# A nanobody against a DUF3791 protein

Our target is a DUF3791 domain-containing protein from Selenobaculum gbiensis. The site we are looking at combines a helix with neighbouring strands and loops.

The target sequence, possibly one domain of the protein: MADMMDIMKISHHKAQKLMQRWIQRKFIPRQCFYYRYQGMFIGIDNTEGECFVENFKDLRTCLDWCHGIFEISELDEYKRQYRLGDDSIA

The starting nanobody: QVQLVESGGALVQPGGSLRLSCAASGFTVSSSVMRWYRQAPGKEREWVAGMLAAANVTSYEDSVKGRFTISRDDARNTVYLQMNSLKPEDTAVYYCNVFLGIDYWGQGTQVTVSS

This is the structural model for those sequences.
Amino acid sequence: MADMMDIMKISHHKAQKLMQRWIQRKFIPRQCFYYRYQGMFIGIDNTEGECFVENFKDLRTCLDWCHGIFEISELDEYKRQYRLGDDSIA
Amino acid sequence: QVQLVESGGALVQPGGSLRLSCAASGFTVSSSVMRWYRQAPGKEREWVAGMLAAANVTSYEDSVKGRFTISRDDARNTVYLQMNSLKPEDTAVYYCNVFLGIDYWGQGTQVTVSS
């Protein structure tokens, strides 16, 4: 794996095709992607080949998740520690 | 422990309809990629349909598009396969699948389409 992971921004259309390929057990690149849809940021983490998908209200949280800064189970702790005073996360 | 239990398989006439269920436990359907497979006698197991619920993405094998619909009920942690316009070539054991580091399978439910 690369020492610094790049996260690829993709369109909603490309994301749908990517996830359809995953559903069909077809190859998708071992990296993280994100896209914007209906006011949310959706991350697709395939860095380990399992294609985890999570949605977030703001881009910073989505990118930090993709970079492995926190696991989804730690989201509330992450927000308290890194987003102190931020009540408007979208 | 991950468990998948299929039900709803039956004998049905060509052109008929059938709804299969896959009751899941040990994981959350809405956070997973759920797939249906089928296996006819003497043939390899083949993928039929799948759903990535977190992004509302579905996909279907070409021969079932427009006839089969995958759906879910999050409150019951259950995935469905609605099968319409059934044909004799749809006869198979239908399996539910999830990949969580390894593949998990149910025991299957028999669908037979015959006059």
């Amino acid at each position: 794996m690369a020492d610094m992971m790049d996260i690829m921004k993709i369109s909603h259309h490309k994301a749908q095709k990517l996830m359809q390929r995953w559903i069909q057990r077809k190859f998708i690149p071992r990296q993280c992607f994100y896209y914007r849809y209906q006011g949310m940021f959706i991350g697709i983490d395939n860095t380990e080949g399992e294609c985890f998908v999570e949605n977030f209200k703001d881009l910073r949280t989505c990118l930090d998740w993709c970079h492995g800064i926190f696991e989804i189970s730690e989201l509330d702790e992450y927000k308290r520690q890194y987003r102190l005073g931020d009540d408007s996360i979208a | 422990q991950v468990q998948l239990v299929e039900s709803g398989g039956a004998l049905v006439q060509p052109g008929g309809s059938l709804r299969l269920s896959c009751a899941a436990s040990g994981f959350t359907v809405s956070s997973s990629v759920m797939r249906w497979y089928r296996q006819a006698p003497g043939k390899e197991r083949e993928w039929v349909a799948g759903m990535l619920a977190a992004a509302n993405v579905t996909s279907y094998e070409d021969s079932v598009k427009g006839r089969f619909t995958i759906s879910r009920d999050d409150a019951r942690n259950t995935v469905y396969l609605q099968m319409n316009s059934l044909k004799p070539e749809d006869t198979a054991v239908y399996y539910c699948n999830v990949f969580l580091g390894i593949d998990y399978w149910g025991q299957g439910t028999q669908v037979t389409v015959s006059s």

Numbering runs sequentially along each chain, without an antibody scheme. Every structure and binding effect here is computed, and none is measured.

At the outset, the nanobody's CDR2 lies against target M19, I23 and V53, while its CDR3 reaches target R25. We compare each candidate with the parent sequence, the best design up to that point.

## CDR2 and the target helix

We begin with L52I in CDR2, and predicted affinity rises. Isoleucine touches the same target residues as leucine: M19, I23 and V53. The change appears in CDR1, where binder S31 gains a backbone hydrogen bond with target V53 and a hydrogen bond to E54. Perhaps the branched shape seats the loops better. I52 joins the parent sequence.

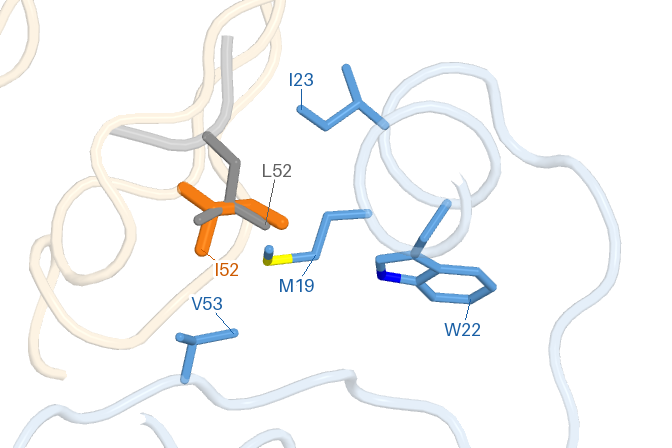
L52I near target M19, W22, I23 and V53, with the old side chain gray, the new one orange and the target blue. Each close-up shows one of several predicted models, with close polar atoms joined by dashes; the text goes by what most predictions agree on, which may be fewer bonds.

With A55D, also in CDR2, computed binding goes down sharply. Alanine rests on target M19, and with aspartate the model finds no reliable arrangement. A charge probably pays too much to shed its water beside methionine.

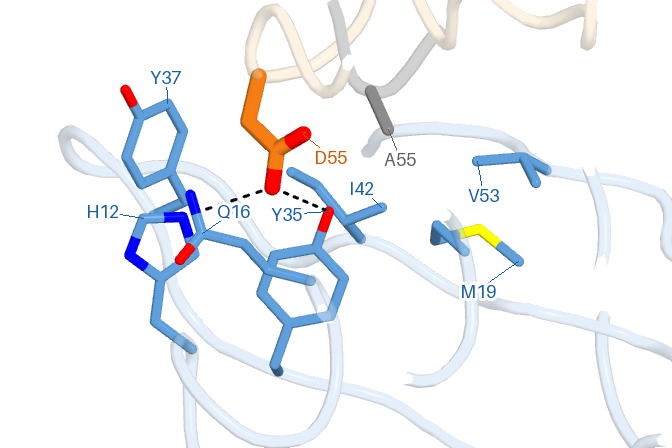
A55D among target H12, Q16, M19, Y35, Y37, I42 and V53.

G50H, at the base of CDR2, makes the nanobody much less likely to bind, by the model. Glycine only grazes target I23, and the histidine version cannot be placed with confidence. What looks like spare room may be too tight for a ring.

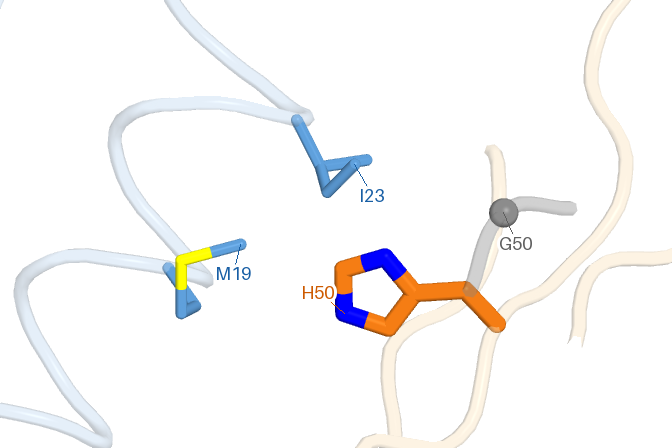
G50H beside target M19 and I23.

## Around target R25, W22 and I23

In CDR3, N97Y is predicted to be very harmful. Asparagine hardly reaches target R25, whereas tyrosine lies against it and forms a hydrogen bond. Meanwhile, binder S31 loses its packing on target E54, and binder V33 leaves C51. The local gain may come at CDR1's expense.

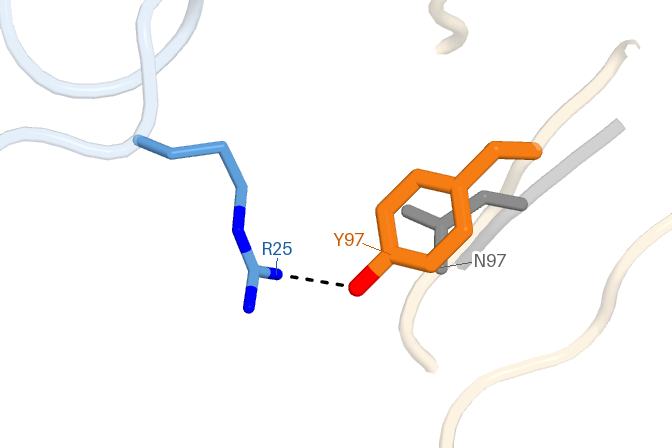
N97Y next to target R25.

Now take V33F in CDR1: predicted affinity falls steeply. Valine nestles against target W22, I23 and C51, but phenylalanine yields no dependable complex. Both are hydrophobic, so size is the likely problem.

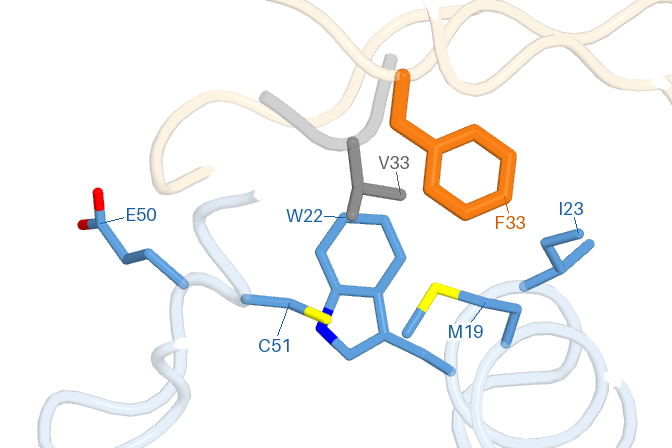
V33F with target M19, W22, I23, E50 and C51.

Back in CDR2, I52F gives a much lower predicted affinity. The ring still meets target M19, I23 and V53, and binder V57 even gains Q16. But binder S31 loses its links to target V53 and E54, the ones that arrived with isoleucine. This suggests that shape at binder position 52 governs how CDR1 sits.

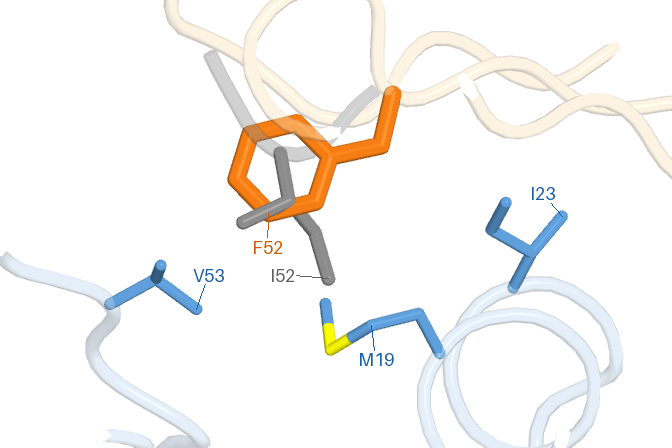
I52F against target M19, I23 and V53.

## The rim of the interface

T58R in CDR2 is predicted to be harmless, with no real gain, so threonine stays. Both residues hydrogen-bond to target Q20 through their own backbone, which presumably explains why the side chain matters little.

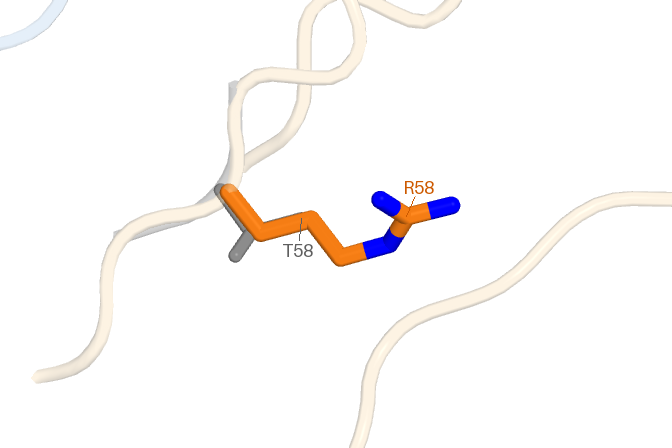
T58R, with no target residue near enough to be drawn.

Computed binding goes down with D103S in CDR3. Aspartate forms a salt bridge with target R25, while the shorter, neutral serine holds no lasting contact. Packing is also lost between binder S31 and target E54, and between binder F99 and target G49. The charge pair appears to help anchor this loop.

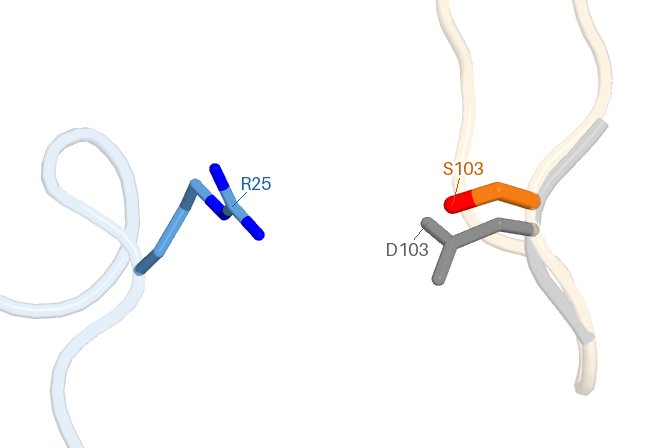
D103S near target R25.

Our next candidate, S31I in CDR1, leaves predicted affinity about level and is not kept. The backbone bond with target V53 survives. Isoleucine gives up serine's hydrogen bond to E54 but lies against target F52, E54 and I72, apparently an even trade.

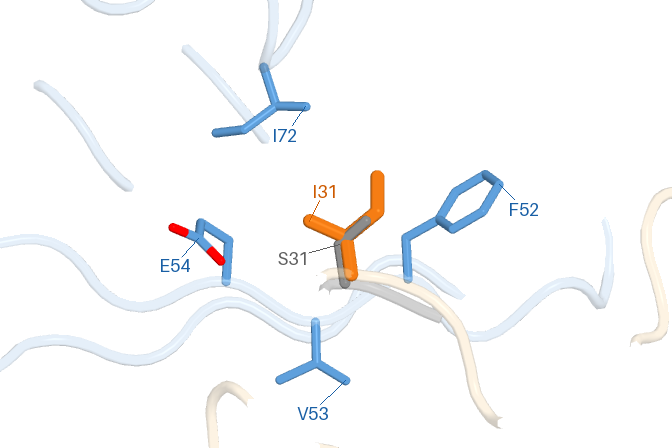
S31I beside target F52, V53, E54 and I72.

For G101H in CDR3, computed binding is essentially unchanged, and glycine remains. Histidine keeps the backbone hydrogen bond to target E50 and adds packing and another hydrogen bond there. Binder S31 and V33, however, lose their packing on target E54 and C51 respectively, which may cancel the gain.

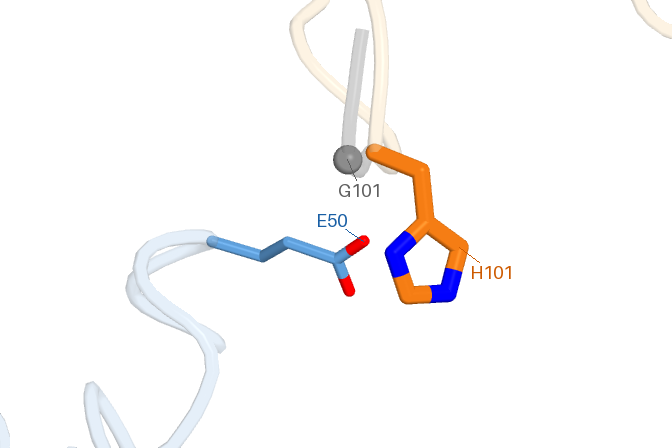
G101H next to target E50.

## From the helix face to target E54

G50I in CDR2 is predicted to be severely harmful. Where glycine just brushes target I23, isoleucine leaves the model without a convincing complex. A hydrophobic partner for I23 sounds attractive, but there seems to be no space for it.

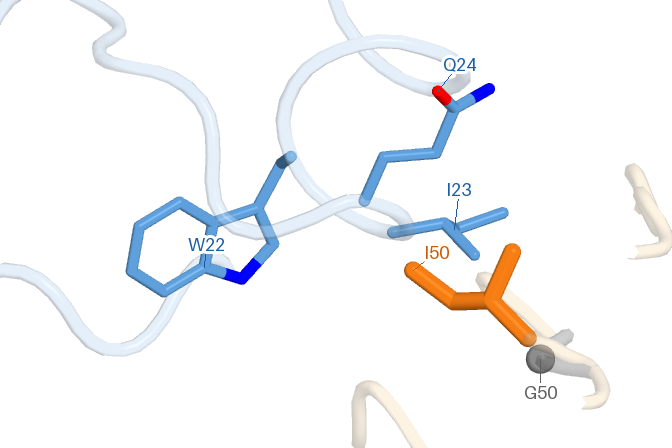
G50I laid onto the parent's pose, with target W22, I23 and Q24.

With S31R in CDR1, predicted affinity is higher. Serine's hydrogen bonds to target V53 and E54 give way to a salt bridge with E54 and packing on I72. Arginine suits this spot, offering a charged tip on a long, partly hydrophobic stem. That seems to outweigh binder V33 losing target I23 and C51, and binder F99 losing G49. We carry R31 forward alongside I52.

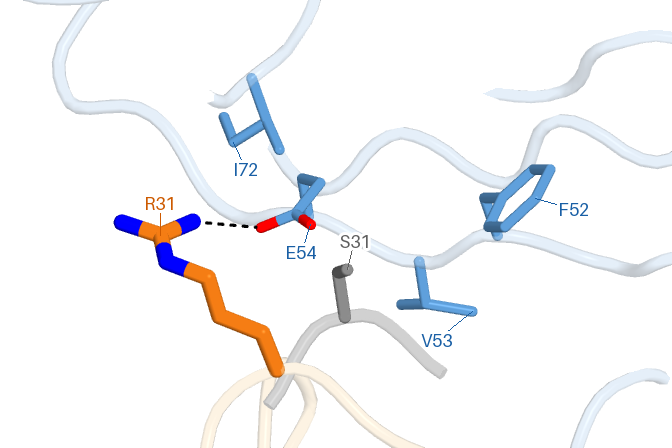
S31R among target F52, V53, E54 and I72.

N97F in CDR3 makes little difference to computed binding and is set aside. Phenylalanine lies against target R25, which asparagine scarcely touches, but binder Y37 loses its hydrogen bond to that arginine. So a ring can be tolerated here. Tyrosine's poor showing could reflect its hydroxyl or its different parent sequence.

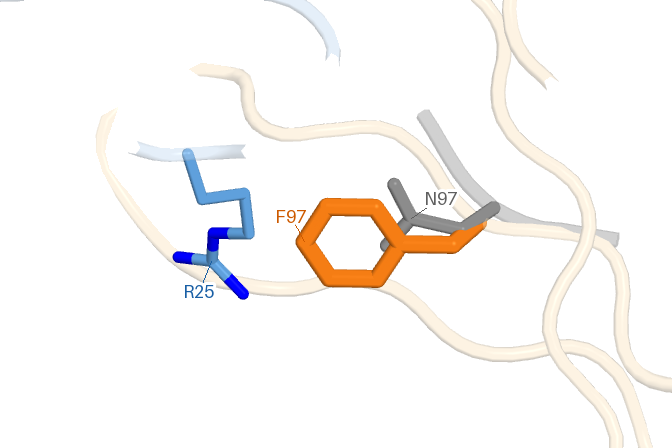
N97F beside target R25.

Predicted affinity falls a long way with the CDR2 mutation G50K. Glycine's faint contact with target I23 is replaced by no trustworthy pose at all. A ring, a branched chain and a flexible charged chain all fare alike, which points to a lack of room.

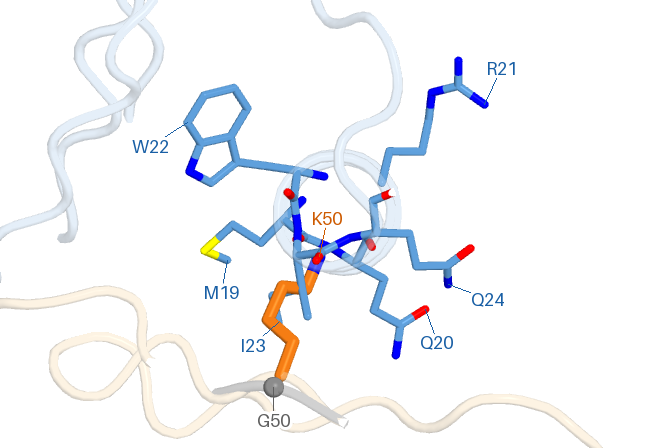
G50K laid onto the parent's pose, with target M19, Q20, R21, W22, I23 and Q24.

## The target's acidic residues and W22

F99R in CDR3 makes the nanobody more likely to bind, by the model. Phenylalanine rests on target W22 and E50. Arginine trades that packing for a salt bridge with E50, and binder N97 gains a hydrogen bond to target R25. These gains apparently exceed the cost of bringing another positive charge near R25. The parent sequence now carries R31, I52 and R99.

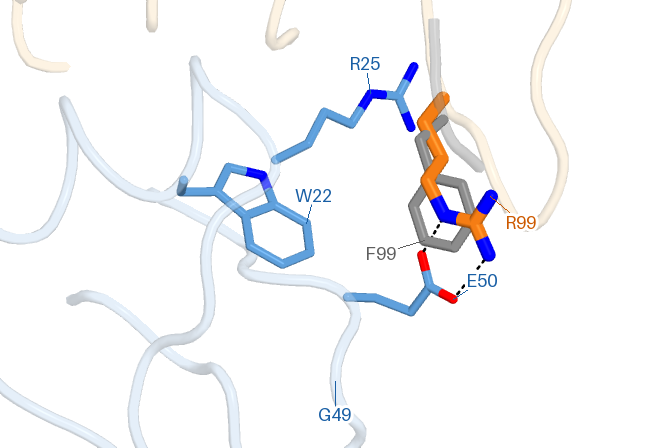
F99R with target W22, R25, G49 and E50.

After R31Y in CDR1, computed binding goes down heavily. Arginine's salt bridge with target E54 and its packing on I72 vanish, and tyrosine makes no stable contact in their place. Binder T58 also loses its backbone bond to target Q20, hinting at a wider shift.

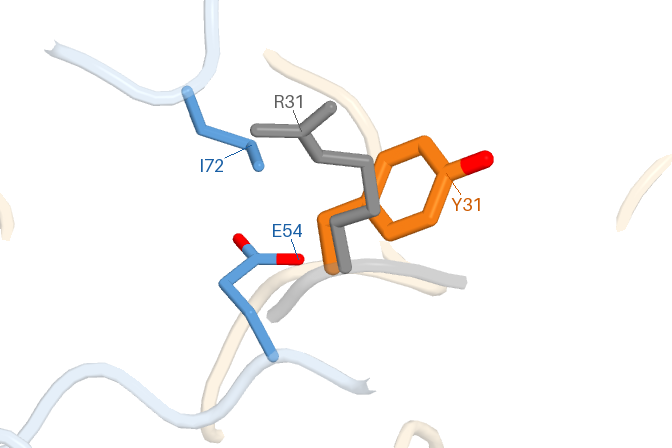
R31Y near target E54 and I72.

V33Y, also in CDR1, leaves the candidate far less likely to bind, by the model. Valine sits against target W22 in this parent, and tyrosine produces no credible complex. As with phenylalanine, the ring is probably too bulky.

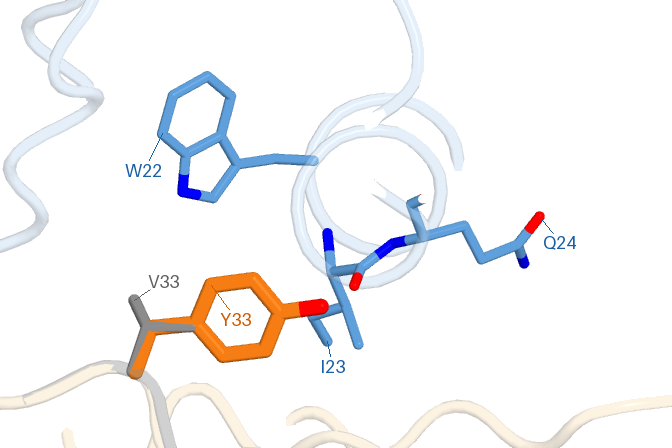
V33Y laid onto the parent's pose, with target W22, I23 and Q24.

With R31V in CDR1, predicted affinity is much lower. Valine keeps neither the salt bridge to target E54 nor the contact with I72, and finds no steady substitute. Isoleucine's earlier tie was against serine, whereas valine replaces arginine, so the likely cost is lost charge and reach.

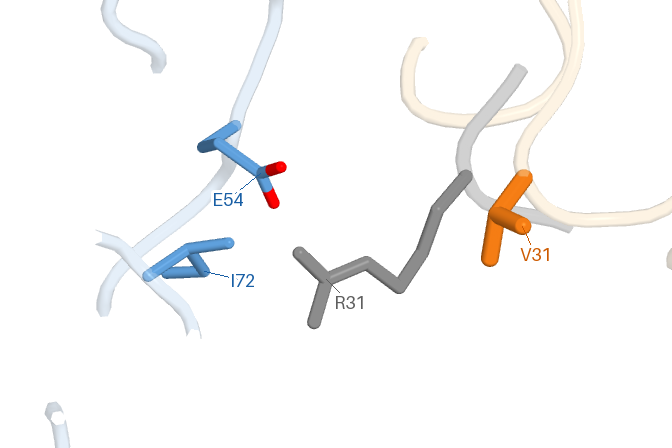
R31V near target E54 and I72.

## What this target wants

The best design combines L52I, S31R and F99R. Its predicted affinity is far higher than that of the starting nanobody, and the model is confident in its interface.

Its sequence: QVQLVESGGALVQPGGSLRLSCAASGFTVSRSVMRWYRQAPGKEREWVAGMIAAANVTSYEDSVKGRFTISRDDARNTVYLQMNSLKPEDTAVYYCNVRLGIDYWGQGTQVTVSS

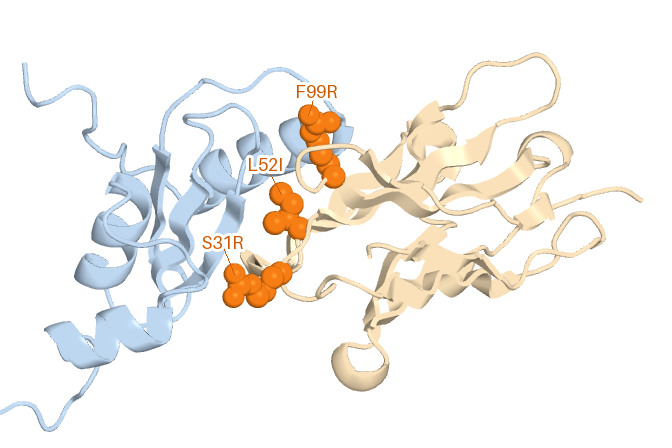
The final complex, with the target pale blue, the binder pale orange and the changed side chains as orange spheres.

The predictions favor a compact hydrophobic centre. Binder I52 covers target M19, I23 and V53, A55 rests on M19, and V33 meets W22. Binder R35, W47, A54, V57, S59 and the backbone of T58 complete the contacts with the helix and strand, although of these only position 58 is varied, and it tolerates arginine.

Around that centre, the predictions favor complementary charges: binder R31 for target E54, binder R99 for target E50, and binder D103 for target R25. Binder Y37 and N97 add hydrogen bonds to R25.

They also favor keeping glycine at binder position 50. The things to avoid on the binder are aromatic rings at 33 and 52, aspartate at 55, tyrosine at 97, and removing the charges at 31 and 103. Added contacts at 97 and 101 bring no predicted gain when others are lost, so judge each mutation by the whole interface.